Engineer: The target is a flowering-plant sequence annotated as dihydroorotate dehydrogenase, possibly a single domain, and the binder is an antibody Fv.

Target: MAASKGEEFVYRISTAGEWEALQKNESVFGGDLDKSSGFIHLSSLHQVKPTLQNFFSNVKVDLYLLQIDAKKLGDGLKYEVVDGSNSFPHFYGPSRSFAPLPLDAVTKAEKLSVSDGQFSCSLLN

Starting design: VH: QVQLVQSGAEVKKPGASVKVSCKAFGYSSDEVADHWVRQAPGQGLEWVGWINLLVDETNYAQKFQGRVTMTRDTSISTAYMELSRLRSDDTAVYYCARDPYFIAASTIWGQGTMVTVSS VL: DIQMTQSPSSVSASVGDRVTIACRASESIRTSLNWYQQRPGKAPQLLIYAASNLHSGVPSRFSGSGSGTDFTLTINSLQPEDFATYYCQQRYGGYGTFGGGTKLEIK

Predicted starting complex, target first:
């Protein structure tokens, strides 16, 4: 899939701890992976379930799916190719600097439920 | 573009520990998981475990629970696997490998580290 | 733990032959199945991910199919460089269990 501009929403799969920090501090730099990469990793909606299944199915902490207004991220939101044809939304600050994800861009936050290895919340319907 | 270089071969006695390193060289890595896979001489591949960097959690194959620790020092792009209470059937080549974002498959592999456990 | 069974454990074939290799999971892994090729003395290399997706740079004579518990790797028109050992790997549930391997030998 070519890089897609104009998506209304992008998504963050957050640990409960990250979500708590985002609410408390009104922004969050993410985890060690985001910091070492220099950007906040996000997902398009269709990428959320595969990512959960591939990397989160045996995670021991509570998870939240954050729905993020792409407009609020503005020019910092860039779709970059990761493997061949897959583009993922990445959030940067100005001039590709590392900037924190702002709370005011989050439009919904839902706790993910897991049953028989299946993730669910109303955002995934 | 990313190359994984592992530490050199090790010879250990039963009961000892070994710590194998795996350093990444090259530009920009969207890898989200470090895996360790071993192969005993003449045998198949055996998954030891992984670090899920998206949540900083580890999962180990059941047979290695309590004996293996996997860590990553992101400041130097180096993953480590430490295996304790070594036995002769731990003799194997140990590979590190990395998964890119979105693909649950290891696209980048280290050259392997031979660990020999003998009396 | 999910068990992965490969068959056959070895196969002899000639250049130009079509070969299929089977992999069976002890429970459904949906499409979370990878195929790797390993040449003697070398690290494994990814061929196919998520059951049927060809990794970048892998020749189109390789293909994968299946879902649930039963999967196949097919190599059409074998080339000399294809004589190697092939492994399936499941990635369901946060683990990465390999099958026992299939050695493909020249006849």
């Amino acid at each position: 899939m070519a890089a897609s501009k104009g998506e209304e929403f992008v998504y963050r799969i957050s640990t409960a701890g990250e979500w708590e920090a985002l609410q408390k501090n009104e922004s969050v730099f993410g985890g060690d992976l985001d910091k070492s990469s220099g950007f906040i990793h996000l997902s398009s909606l269709h990428q959320v379930k595969p990512t959960l299944q591939n990397f989160f199915s045996n995670v021991k902490v509570d998870l939240y799916l954050l729905q993020i207004d792409a407009k609020k991220l503005g020019d910092g939101l860039k779709y970059e190719v990761v493997d061949g044809s897959n583009s993922f939304p990445h959030f940067y600050g100005p001039s590709r600097s590392f900037a924190p994800l702002p709370l005011d861009a989050v439009t919904k936050a839902e706790k993910l439920s897991v049953s028989d290895g299946q993730f669910s919340c109303s955002l995934l319907n | 573009q990313v190359q994984l270089v592992q530490s050199g071969a090790e010879v250990k006695k039963p009961g000892a520990s070994v710590k194998v390193s795996c350093k990444a060289f090259g530009y920009s890595s969207d890898e989200v998981a470090d895996h360790w896979v071993r192969q005993a001489p003449g045998q198949g591949l055996e998954w030891v475990g992984w670090i899920n960097l998206l949540v900083d959690e580890t999962n180990y194959a059941q047979k290695f629970q309590g004996r293996v620790t996997m860590t990553r020092d992101t400041s130097i792009s180096t993953a480590y696997m430490e295996l304790s209470r070594l036995r002769s059937d731990d003799t194997a080549v140990y590979y590190c490998a990395r998964d890119p974002y979105f693909i649950a498959a290891s696209t980048i592999w280290g050259q392997g580290t031979m660990v020999t456990v003998s009396s | 733990d999910i068990q992965m069974t490969q068959s056959p454990s070895s196969v002899s074939a000639s250049v130009g032959d079509r070969v299929t290799i089977a992999c069976r999971a002890s429970e459904s892994i949906r499409t979370s199945l990878n195929w790797y090729q390993q040449r003697p003395g070398k690290a494994p290399q990814l061929l196919i991910y998520a059951a049927s997706n060809l990794h970048s740079g892998v020749p189109s004579r390789f293909s994968g199919s299946g879902s649930g518990t039963d999967f196949t790797l097919t190599i059409n028109s074998l080339q000399p460089e294809d004589f190697a050992t092939y492994y399936c790997q499941q990635r369901y549930g946060g683990y990465g269990t390999f099958g026992g391997g299939t050695k493909l030998e020249i006849k």

What is the site like?

Analyst: It combines hydrophobic residues, including Leu33, Phe55, Phe56, Val59 and Phe88, with polar ones such as His41, Asn54 and Asp83. Target residues have no prefix, while H: and L: mark the binder's heavy and light chains, each numbered sequentially. All structures and binding changes here are computational predictions, not observations.

Engineer: H:Tyr101 in CDR-H3 rests against His41 and Phe88, and L:Arg30 in CDR-L1 against Gln118. Is H:Y101L with L:R30G favourable or unfavourable for binding?

Analyst: Favourable, as predicted here, so this becomes the working design. H:Leu101 keeps Phe88 but leaves His41, and L:Gly30 has no lasting contact. Leucine may fit better beside Phe88, but the substitutions' effects cannot be separated.

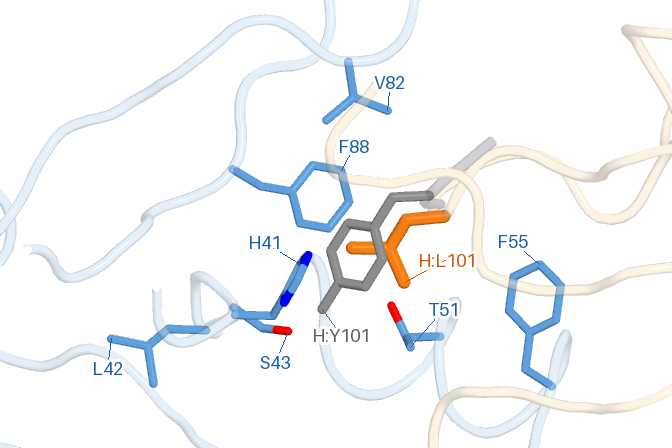
H:Y101L near His41 and Phe88, with the old side chain gray, the new one orange and target residues blue. In every panel, a dashed line is a polar contact in that particular model; the text counts only contacts that most of the models share.

Engineer: H:Phe102 in CDR-H3 contacts Pro50, Asn86 and Phe88, and its backbone hydrogen-bonds to Asn54. L:Tyr95 in CDR-L3 grazes Asn58. Does H:F102W with L:Y95L make a weaker or stronger partner?

Analyst: Stronger, the model suggests, and both are kept. H:Trp102 retains the Asn54 bond and lies against Asp83 and Phe88. L:Leu95 has no settled contact, and H:Asn59 loses its hydrogen bond to Lys60. The larger indole ring may cover this surface better, though either substitution could be responsible.

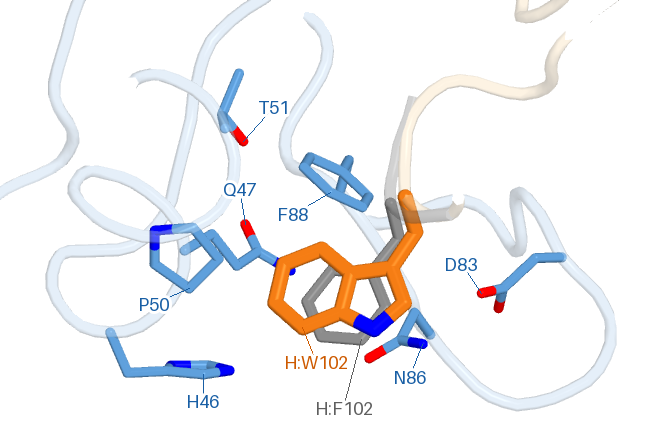
H:F102W with Pro50, Asp83, Asn86 and Phe88.

Engineer: With that tryptophan against Asp83 and Phe88, is H:W102L tolerated without loss of affinity?

Analyst: No, predicted affinity drops, so tryptophan stays. Leucine keeps the backbone bond to Asn54 and touches Asn86 and Phe88, but misses Asp83. It probably lacks the breadth to span this patch.

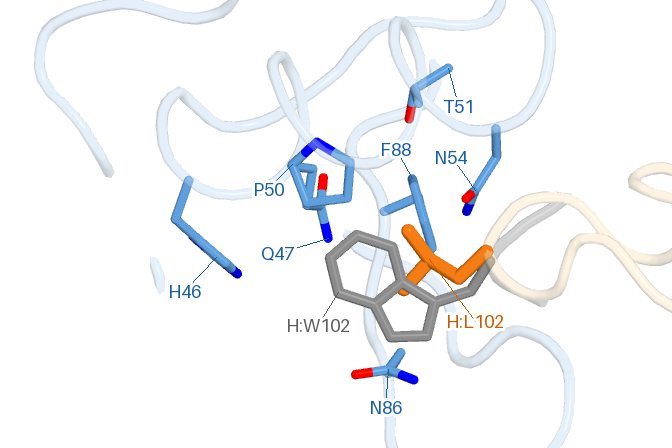
H:W102L with Asn54, Asn86 and Phe88.

Engineer: H:Ala104 in CDR-H3 sits against Asn54. I need a binder at least as good as the working design. Does H:A104K clear that bar?

Analyst: No, it is predicted to fall far short, and alanine stays. The model finds no reliable binding arrangement, so there are no new contacts to read. A long, charged side chain may not fit where a methyl group meets the target.

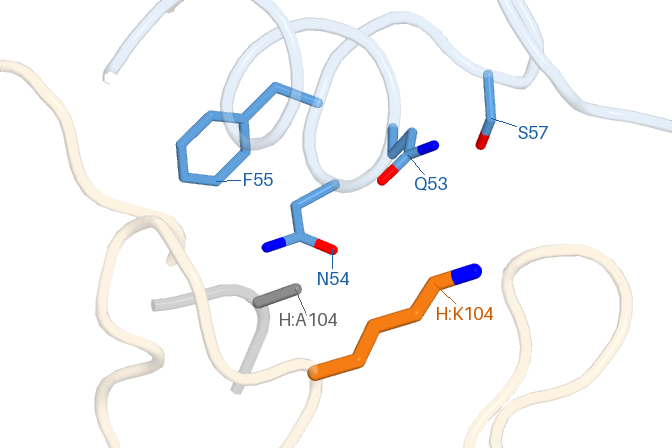
H:A104K with Gln53, Asn54 and Phe55.

Engineer: H:Val55 in CDR-H2 nestles against Phe56 and Val59. Is H:V55I favourable or unfavourable?

Analyst: Strongly unfavourable in the prediction, so valine stays. The mutant cannot be placed on the target with confidence. Isoleucine is also hydrophobic and only a methylene larger, which suggests a tight limit on space.

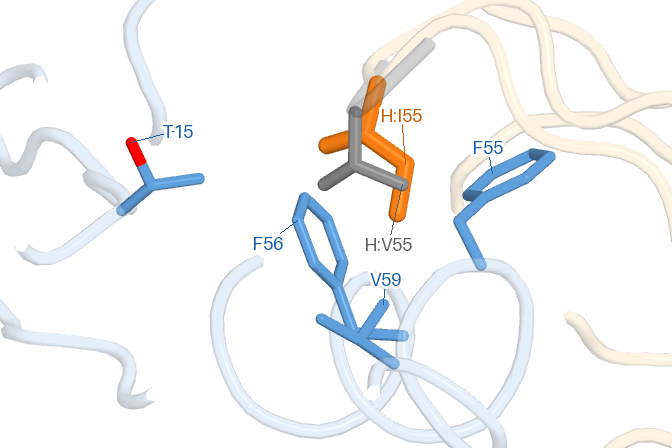
H:V55I with Thr15, Phe56 and Val59.

Engineer: Take that valine again, along with H:Trp102 on Asp83 and Phe88. Is the mutant with H:V55Y and H:W102Y a weaker or stronger partner?

Analyst: Much weaker, as computed, and neither is kept. Its position on the target is uncertain. Crowding at H:55 would agree with the isoleucine result, but the contribution of H:Tyr102 is unknown.

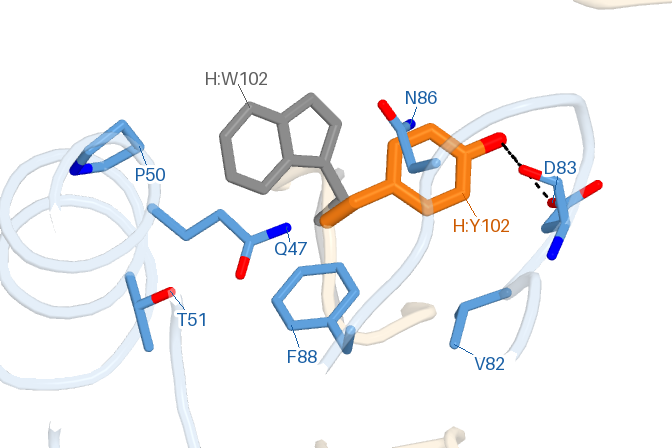
H:W102Y with Asp83, Asn86 and Phe88.

Engineer: H:Glu57 in CDR-H2 touches Val59 and hydrogen-bonds to the Lys60 backbone. Is H:E57N tolerated?

Analyst: Yes, with predicted affinity about unchanged, though the working design keeps glutamate. Asparagine only brushes Asn58 and Val59. The lost bond apparently adds little, perhaps because water can replace it.

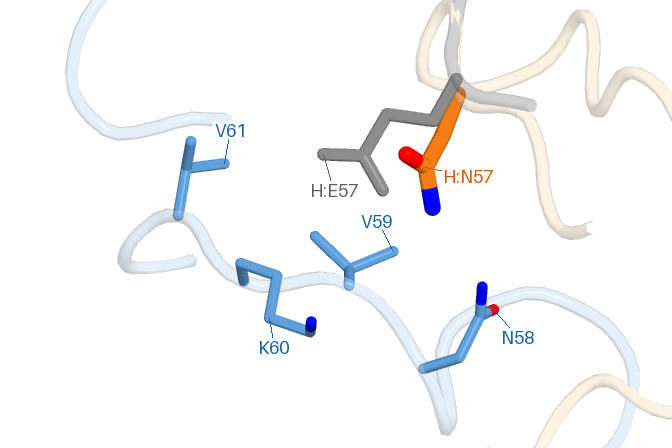
H:E57N with Asn58, Val59 and Lys60.

Engineer: H:Asn52, also in CDR-H2, hydrogen-bonds to the Phe55 backbone. Does H:N52D at least match the working design?

Analyst: No, the prediction puts it far below, so asparagine stays. No dependable complex emerges. Asparagine's amide can donate a hydrogen bond to a backbone carbonyl, whereas aspartate normally cannot. Losing that donor while partly burying a charge is a plausible cause.

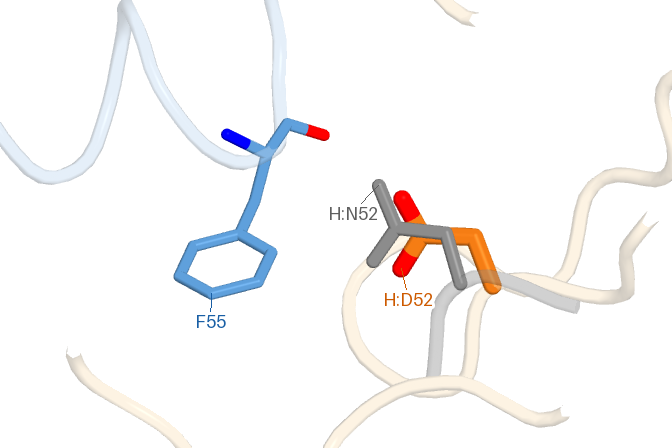
H:N52D beside Phe55.

Engineer: In CDR-H1, H:Ser29 contacts Phe39 and H:Glu31 just reaches Leu33. Is H:S29F with H:E31Y favourable or unfavourable?

Analyst: Neither; it looks neutral in the model, and the working design is unchanged. H:Phe29 keeps Phe39 and adds a backbone hydrogen bond to His41, while H:Tyr31 only skims Leu33. An added bond need not bring a net gain.

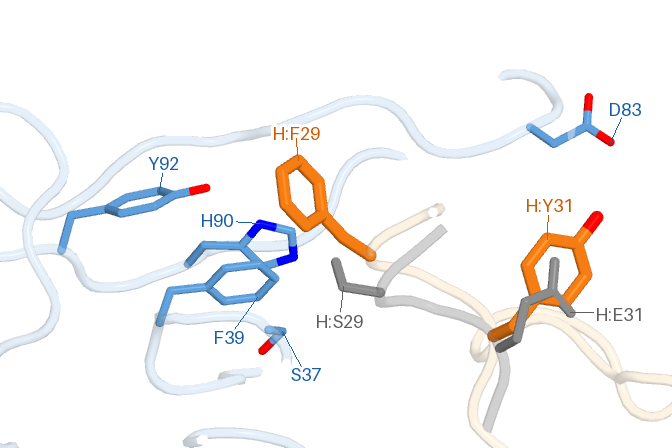
H:S29F and H:E31Y with Ser37, Phe39 and Asp83.

Engineer: Nearby H:Ser28 has no persistent contact, and H:Glu31 still grazes Leu33. Does H:S28T with H:E31Y make a weaker or stronger partner?

Analyst: Stronger, by prediction, and both carry forward. H:Thr28 still has no persistent contact and H:Tyr31 only grazes Leu33, so the contacts do not explain the gain. The tyrosine also appears in the neutral pair, and neither substitution can claim the credit alone.

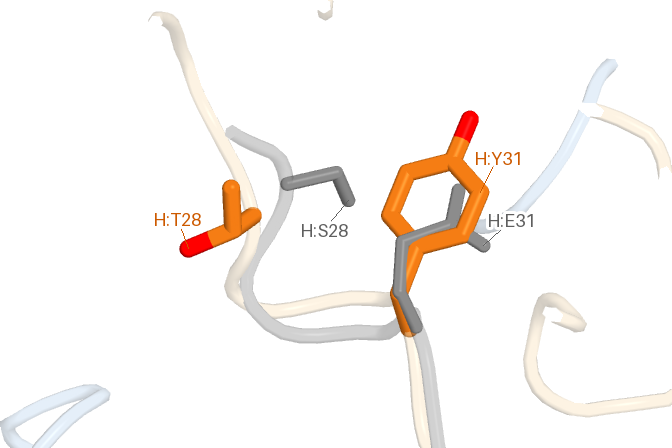
H:S28T and H:E31Y, with no target residue near enough to be drawn.

Engineer: H:Leu101 touches Phe88, while L:Leu95 has no regular partner. Can H:L101Y and L:L95Y restore the starting tyrosines without loss of affinity?

Analyst: No, modelled affinity falls, so both leucines stay. H:Tyr101 regains His41 alongside Phe88, and L:Tyr95 brushes Asn58. Accommodating the bulkier, more polar rings may cost more than those contacts return, at either position.

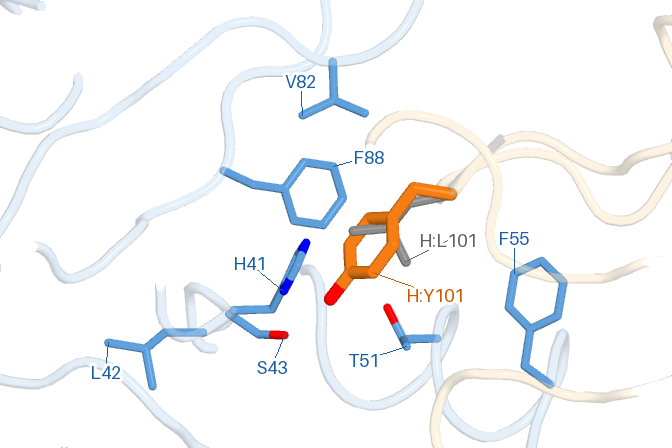
H:L101Y with His41 and Phe88.

Engineer: H:Ile103 in CDR-H3 leans on Asp83. I need to equal the working design or better. Does H:I103A manage that?

Analyst: Yes, and it is predicted to surpass it, so alanine is adopted. H:Ala103 only lightly meets Asn54 and Phe55, but hydrogen bonds appear elsewhere: H:Asp30 to His41, H:Tyr31 to Asp83, and H:Trp102 to the Asp83 backbone. Removing hydrophobic bulk beside Asp83 probably lets polar partners approach.

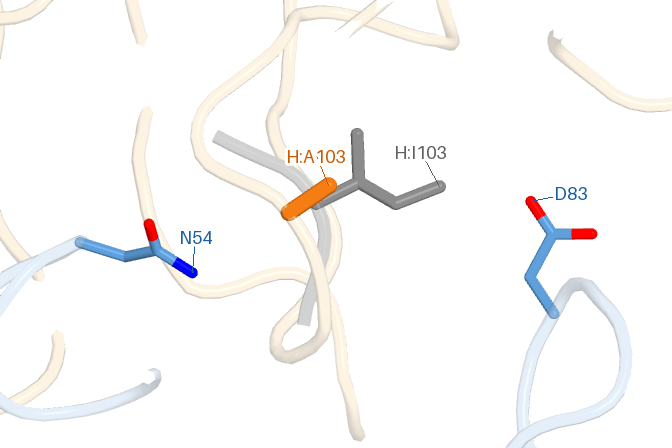
H:I103A with Asn54 and Asp83.

Engineer: H:Leu101 rests on Phe88, and L:Gly93 in CDR-L3 skims Ser57 and Asn58. Is H:L101F with L:G93R favourable or unfavourable?

Analyst: Unfavourable, the model says, and neither is kept. H:Phe101 still meets Phe88, L:Arg93 forms a salt bridge with Asp116, and H:Trp102 gains a hydrogen bond to Asp83. However, CDR-H1 loses the bonds from the H:Ser29 backbone to Ser37, H:Asp30 to His41, and H:Tyr31 to Asp83. Either substitution might shift the binder at that loop's expense.

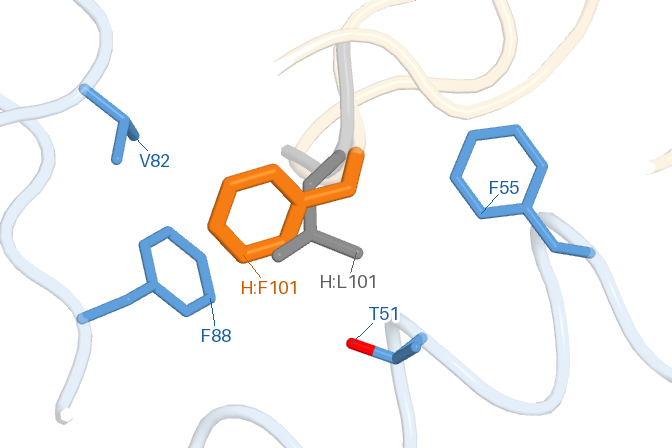
H:L101F with Phe55, Val82 and Phe88.

Engineer: Next to H:Leu101 on Phe88, H:Trp102 now covers Val82, Asp83, Asn86 and Phe88 and bonds to the Asp83 backbone. Is H:L101M with H:W102L weaker or stronger?

Analyst: Weaker, it appears from the prediction, so the working design stands. H:Met101 keeps Phe88, but H:Leu102 reaches only Asn86 and Phe88. The bonds from H:Ser29 to Ser37 and H:Tyr31 to Asp83 also disappear. Losing the indole likely contributes, given the earlier result for H:W102L alone, while methionine's effect is unresolved.

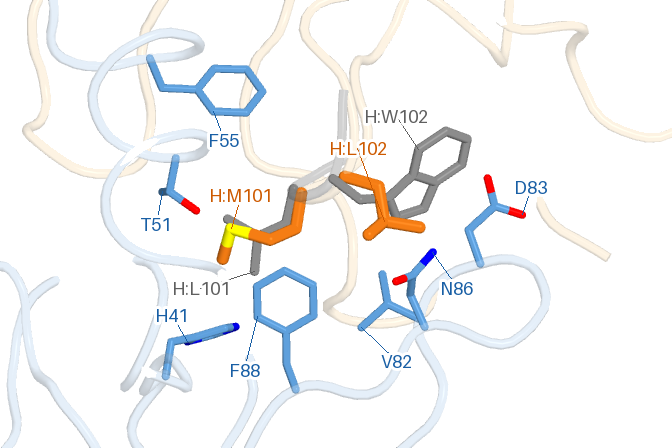
H:L101M and H:W102L with Val82, Asp83, Asn86 and Phe88.

Engineer: H:Val55 now sits among Thr15, Phe56 and Val59. Does H:V55R preserve affinity?

Analyst: No, the predicted loss is large, and valine stays. The model cannot settle on a bound arrangement. Like isoleucine and tyrosine, arginine is probably too big, and it also brings charge to a largely hydrophobic spot.

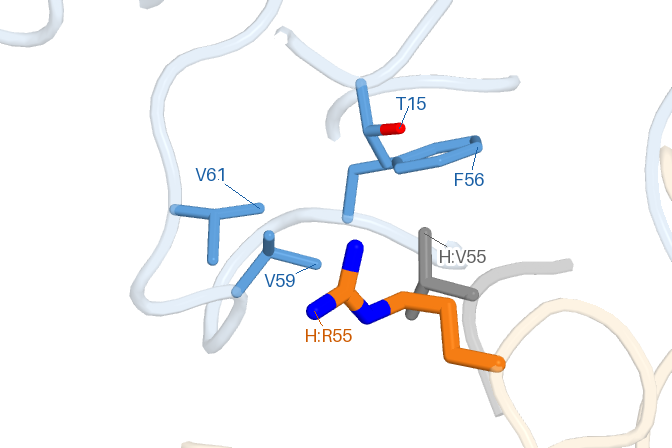
H:V55R with Thr15, Phe56 and Val59.

Engineer: Which design comes out best overall?

Analyst: The one carrying H:S28T, H:E31Y, H:Y101L, H:F102W, H:I103A, L:R30G and L:Y95L. It is predicted to be a far better binder than the start, with a confidently modelled interface.

Final design: VH: QVQLVQSGAEVKKPGASVKVSCKAFGYTSDYVADHWVRQAPGQGLEWVGWINLLVDETNYAQKFQGRVTMTRDTSISTAYMELSRLRSDDTAVYYCARDPLWAAASTIWGQGTMVTVSS VL: DIQMTQSPSSVSASVGDRVTIACRASESIGTSLNWYQQRPGKAPQLLIYAASNLHSGVPSRFSGSGSGTDFTLTINSLQPEDFATYYCQQRYGGLGTFGGGTKLEIK

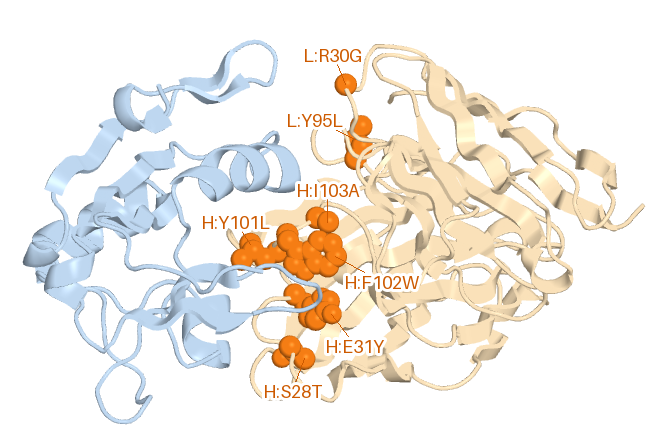
The whole final complex, with the target pale blue, the binder pale orange and side chains that differ from the start as orange spheres.

Engineer: What does this target want from a binder?

Analyst: The predictions favour an interface carried by the heavy chain. H:Val32, H:Trp50 and H:Leu54 supply hydrophobic surface around Phe55, H:Asn52 offers an amide to its backbone, and compact H:Val55 fits against Thr15, Phe56 and Val59.

In CDR-H3 they favour a broad tryptophan at H:102, spanning Asp83 and Phe88, followed by small alanines at H:103 and H:104. Leucine looks best at H:101, although that evidence comes entirely from paired substitutions. In CDR-H1, H:Ser29, H:Asp30 and H:Tyr31 provide hydrogen bonds to Ser37, His41 and Asp83 that appear worth preserving.

They argue against enlarging H:Val55, placing aspartate at H:52 or lysine at H:104, shrinking H:Trp102, or accepting a new salt bridge at the cost of the CDR-H1 bonds.